# Mutations in a minibinder directed at a RidA family protein

An isoleucine on a strand of the target, a RidA family protein from Actinomycetes, serves the binding site twice: its backbone pairs with a strand of the 93-residue minibinder, and its side chain offers a hydrophobic surface.

Target sequence: MKVTKVAGNCKQSTCPAVYVDDAGSLVVQGAAVRNADGLQLGEGEQAVQISVELVREALRALDR

Starting binder: SLPTRRIILLVVDDGDDDGDADNDDELEEALEAAARLGIYMARSLNRQGFRATIVIIHDTPIDNDEIYDRVGARAERRARARGLIVTFDIRKS

This residue is target Ile50. The binder's first strand runs beside it, while the binder's first helix lies against the target helix bearing Val52, Val55, Leu59 and Leu62. All structures and binding outcomes here are predictions, with no experimental measurements behind them. Each round mutates the binder and is compared with the running best, which changes only when a mutation is carried forward.

## Round 1: L10R

Binder Leu10 touches target Val33 and pairs with the backbone of target Val48 and Ile50. Predicted binding is improved, and L10R is carried forward. Arginine keeps the same contacts, while binder Leu9 loses its packing against target Ile50 and binder Glu29 its salt bridge to target Arg56. The contacts do not explain the gain.

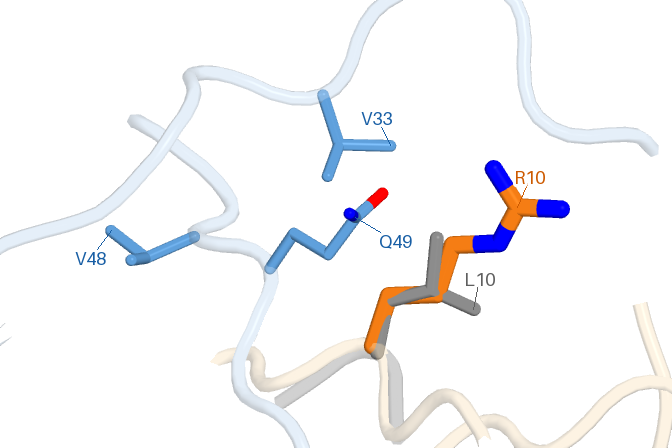
L10R beside target Val33, Val48 and Gln49, with the old side chain gray, the new one orange and target residues blue. Each close-up shows one of several predicted models, with close polar atoms joined by dashes; the discussion ignores those that don't recur across predictions.

## Round 2: A34M

Ala34, in the binder's first helix, only grazes target Val55. The mutation is strongly disfavored by the calculation. No reliable complex emerges, possibly because methionine lacks room here.

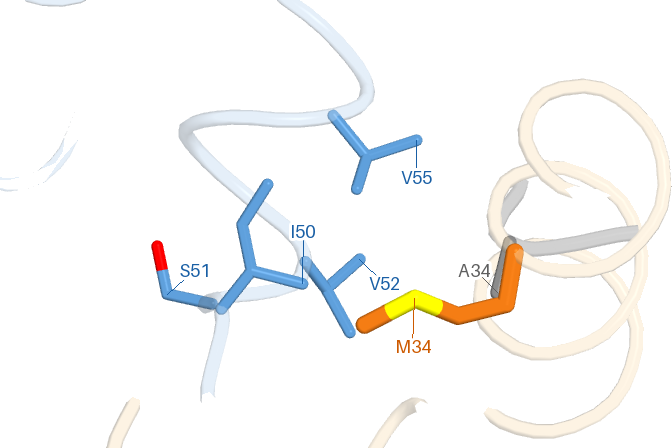
A34M near target Ile50, Ser51, Val52 and Val55.

## Round 3: R36A and S93K

Binder Arg36 rests on target Leu59, and the terminal Ser93 just reaches target Asp37. Predicted binding is greatly reduced, leaving the binder's placement uncertain. Alanine may give up useful packing, but the two mutations cannot be separated.

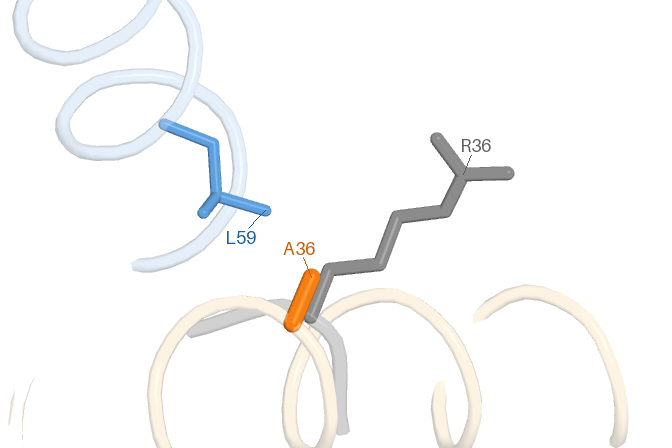
R36A beside target Leu59.

## Round 4: R36F and R47M

Binder Arg36 covers target Leu59, while Arg47 brushes target Gly24. The pair underperforms badly in silico. There is no dependable model to inspect; a rigid ring may suit position 36 poorly, or R47M may be responsible.

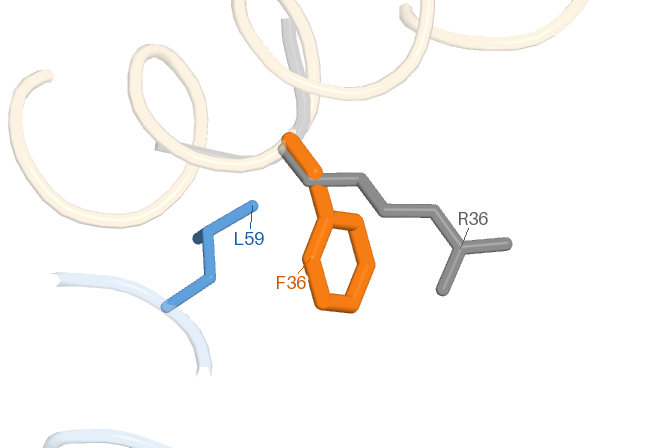
R36F beside target Leu59.

## Round 5: I8V and L37F

Binder Ile8 lies against target Leu39 and Ala47, and binder Leu37 against target Val55 and Leu59. The predicted effect is negative. Val8 retains its partners and adds target Leu41, while Phe37 enters a hydrophobic pocket of target Val18, Leu26, Val28, Ile50, Val55, Ala58 and Leu62. These broader contacts do not account for the decline.

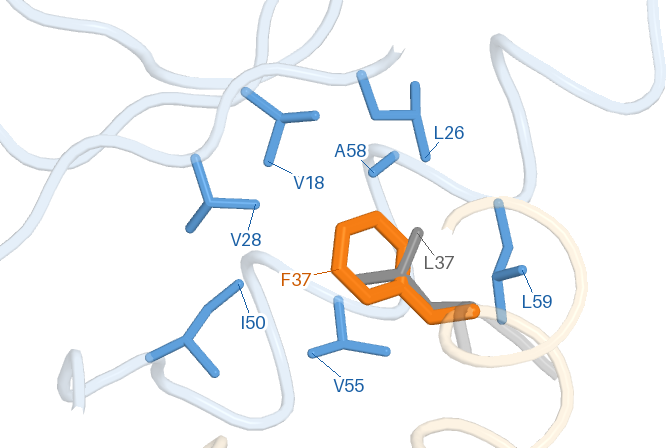
L37F among target Val18, Leu26, Val28, Ile50, Val55, Ala58 and Leu59.

## Round 6: I8K and L37A

Binder Ile8 again starts against target Leu39 and Ala47, and Leu37 against target Val55 and Leu59. The variant is predicted to bind far worse and finds no convincing position. A charge among nonpolar neighbors and a cavity left by alanine are both plausible causes.

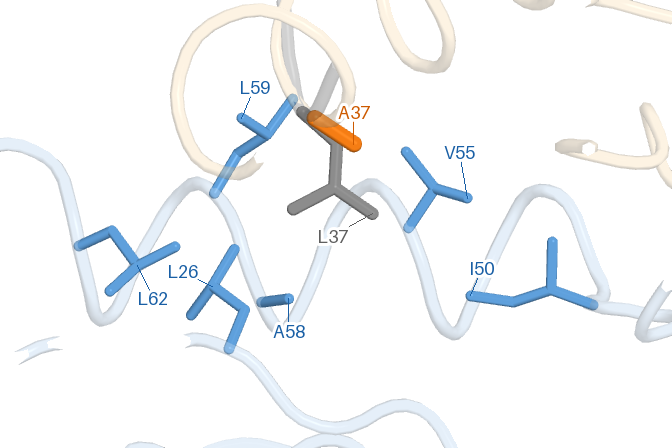
L37A, laid onto the earlier design's pose, near target Leu26, Ile50, Val55 and Leu59.

## Round 7: R36E and Y40M

Both binder residues touch target Leu59; Tyr40 also contacts target Leu62 and hydrogen-bonds to its backbone and to target Asp63. Predicted binding is essentially unchanged. The new side chains preserve the packing, but the tyrosine's hydrogen bonds disappear, as does one from binder Ser44 to target Ser25. Binder Glu29 regains its salt bridge. Nonpolar coverage may matter more here than charge.

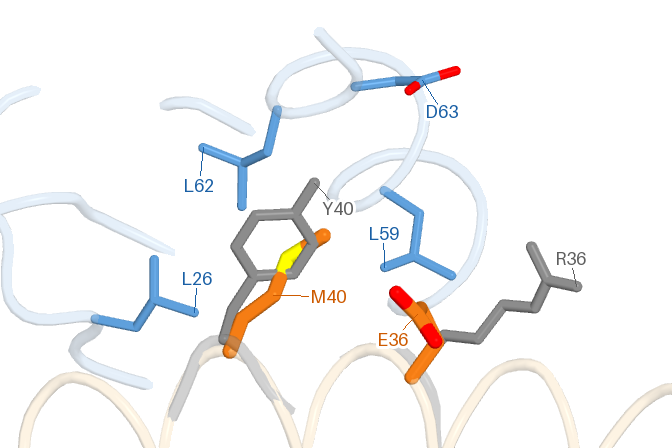
Y40M and R36E with target Leu26, Leu59, Leu62 and Asp63.

## Round 8: A34M and S44N

Binder Ala34 skims target Val55, and Ser44 touches and hydrogen-bonds to target Ser25. Predicted binding falls sharply, with no trustworthy complex. A34M alone does the same, so little is learned about asparagine.

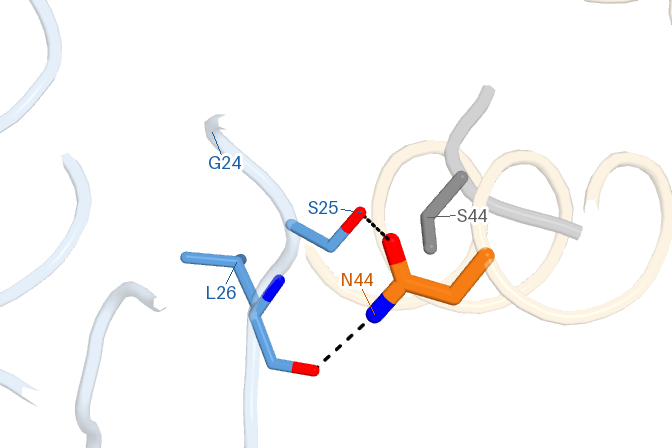
S44N near target Gly24, Ser25 and Leu26.

## Round 9: A34M and R36S

Binder Ala34 sits near target Val55, and Arg36 leans on target Leu59. The calculation heavily disfavors the pair. The interface is again unresolved, and crowding by methionine could be explanation enough.

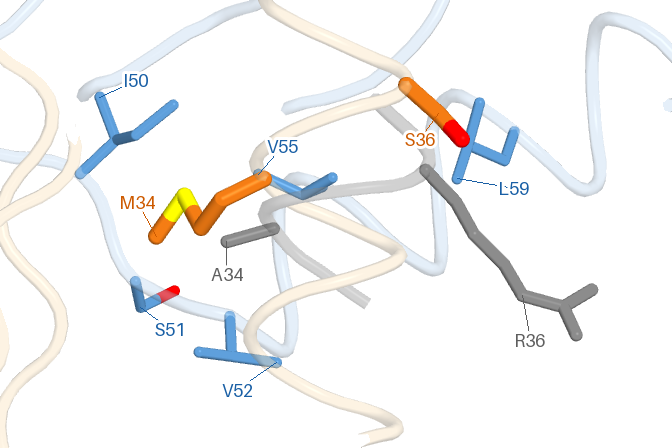
A34M and R36S with target Ile50, Val52, Val55 and Leu59.

## Round 10: G19N

Gly19 lies in a binder loop without persistent target contact. The predicted effect is neutral. Asparagine likewise stays off the target, probably explaining the tolerance, although binder Glu29 recovers its salt bridge.

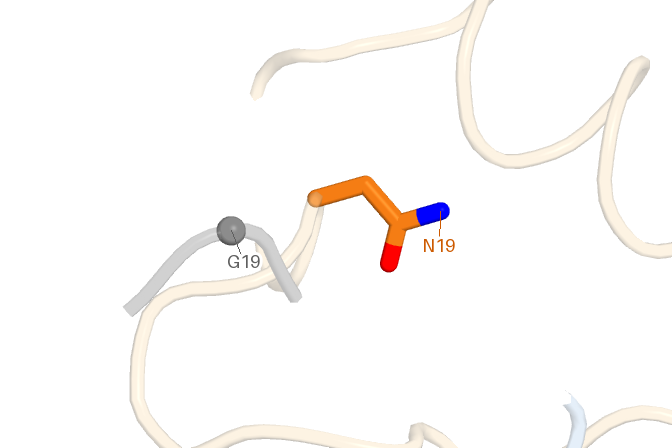
G19N, with the old binder laid onto the new pose and no target residue close enough to draw.

## Round 11: R6T

Binder Arg6 forms a salt bridge with target Glu45 and a hydrogen bond to the backbone of target Gln40. Predicted binding is severely reduced, and no credible arrangement remains. Short, uncharged threonine presumably cannot secure this target loop.

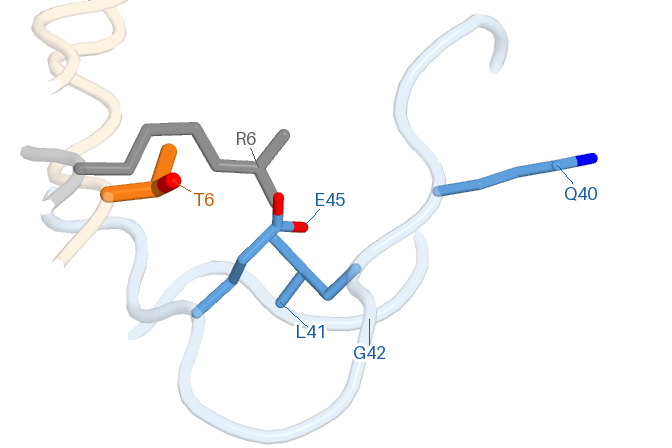
R6T beside target Gln40, Leu41, Gly42 and Glu45.

## Round 12: V12L and A30I

The side chain of binder Val12 touches target Gln49 and Ser51, and Ala30 meets target Val52. The variant roughly matches the running best in silico. Leu12 keeps its backbone pairing and target Gln49 but loses Ser51, and Ile30 stays on target Val52. Binder Leu37 leaves target Leu59, while the Glu29 salt bridge returns. Intact strand pairing may make these shifts tolerable.

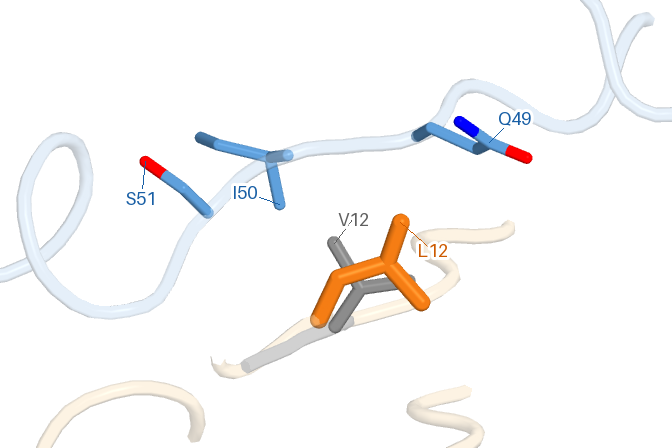
V12L against target Gln49, Ile50 and Ser51.

## Round 13: V11L and I57V

Binder Val11 contacts target Val52, and Ile57, on the binder's second strand, contacts target Leu39. The calculation shows no clear preference. Leu11 keeps its partner while Val57 nearly loses contact, suggesting some latitude in size.

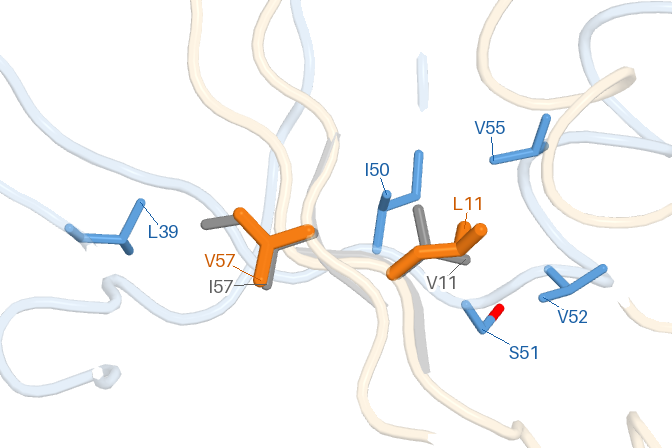
V11L and I57V with target Leu39, Ile50, Val52 and Val55.

## Round 14: I8V

Binder Ile8, against target Leu39 and Ala47, now changes alone. The predicted effect is strongly negative, with no well-defined complex. Isoleucine's extra methyl group appears important to the fit. The milder loss in round 5 implies that L37F partly compensates.

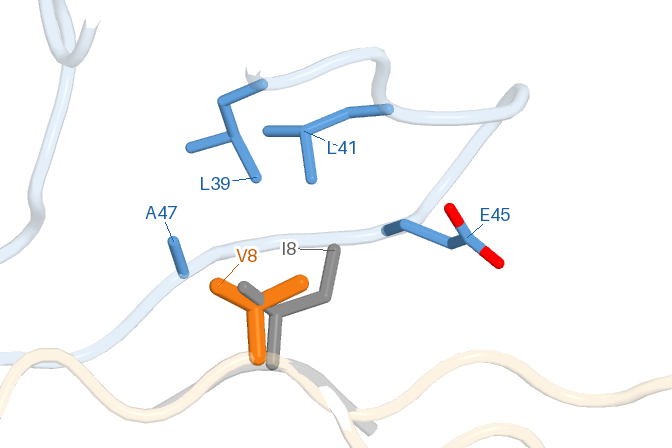
I8V near target Leu39, Leu41, Glu45 and Ala47.

## Round 15: L37F and H58F

Binder Leu37 rests on target Val55 and Leu59, while His58, on the second strand, scarcely reaches target Val52. The pair outperforms the running best in silico, and both are carried forward. Phe37 occupies the pocket seen in round 5, and Phe58 and binder Asp13 settle against target Val52. Binder Arg10 gains a hydrogen bond to target Gln49, and binder Ser44 switches its bond from target Ser25 to the Leu26 backbone. Fuller hydrophobic burial probably helps, though each mutation's share is unknown.

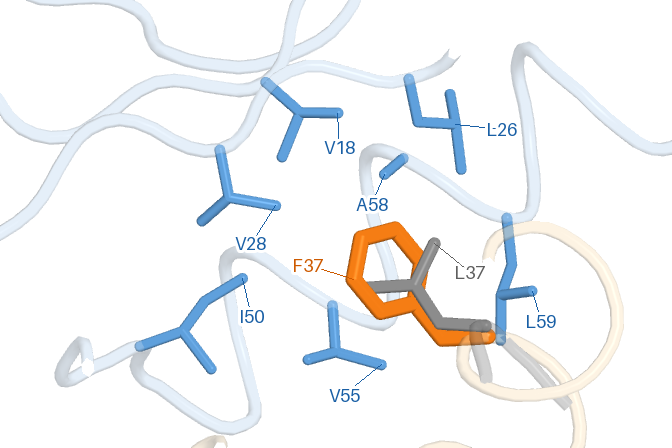
L37F among target Val18, Leu26, Val28, Ile50, Val55, Ala58 and Leu59.

## Round 16: G19N and A33L

Binder Gly19 has no lasting target contact, and Ala33 lightly brushes target Val55, Arg56 and Leu59. Predicted binding is about the same, so neither is kept. Asn19 stays clear, while Leu33 meets target Leu59, which may already be adequately covered.

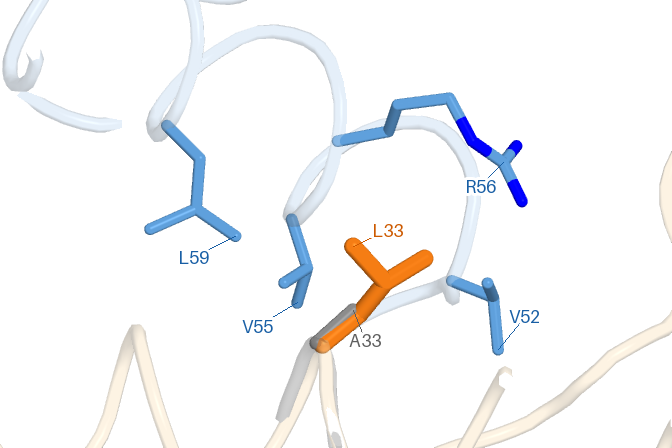
A33L near target Val52, Val55, Arg56 and Leu59.

## Round 17: I7V and R74E

Neither Ile7, on the binder's first strand, nor Arg74, in its second helix, steadily touches the target. The pair is favored by the calculation and carried forward. Both new residues remain outside the interface. Binder Arg10 loses its hydrogen bond to target Gln49, and binder Phe37 and Ile57 lose their packing against target Leu26 and Leu39, respectively. The contacts leave the gain unexplained; an effect on the binder's fold or charge is possible.

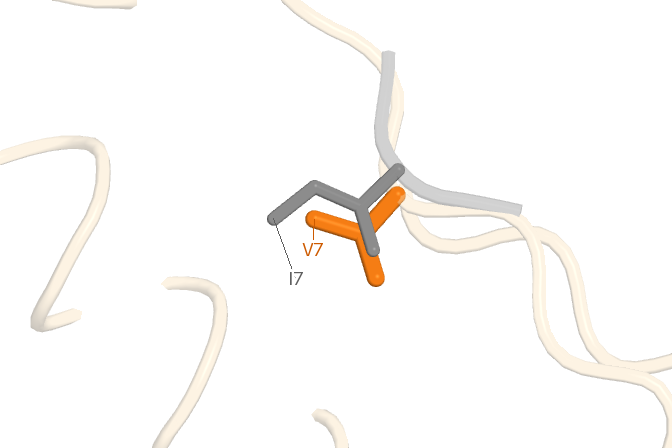
I7V, with no target residue close enough to draw.

## The final design and what the target wants

The overall best carries I7V, L10R, L37F, H58F and R74E. It is predicted to bind far better than the start, through a confidently modelled interface.

Final binder: SLPTRRVILRVVDDGDDDGDADNDDELEEALEAAARFGIYMARSLNRQGFRATIVIIFDTPIDNDEIYDRVGAEAERRARARGLIVTFDIRKS

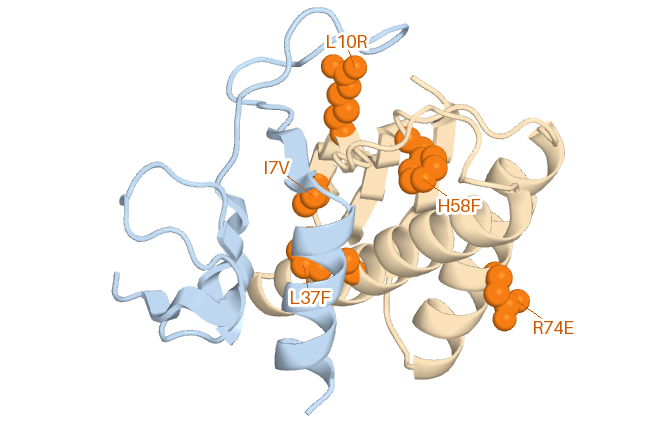
The final complex, with the target pale blue, the binder pale orange and side chains that differ from the start as orange spheres.

The predictions favor a binder strand whose positions 8, 10 and 12 pair with the backbone of target Val48, Ile50 and Val52. On that strand they prefer arginine at 6, reaching target Glu45 and Gln40, and isoleucine at 8, against target Leu39 and Ala47.

On the binder helix, they favor small alanine at 34 and aromatic phenylalanine at 37, filling the pocket around target Val18, Val28, Ile50 and Ala58. Positions 36 and 40 appear to need side chains long enough to cover target Leu59 and Leu62, with some freedom in chemistry. The salt bridge from binder Glu29 does not track predicted gains.

The calculations argue most directly against R6T, I8V and A34M. Alanine or phenylalanine at 36, lysine at 8 and alanine at 37 are also suspect, although each is tested only alongside another mutation.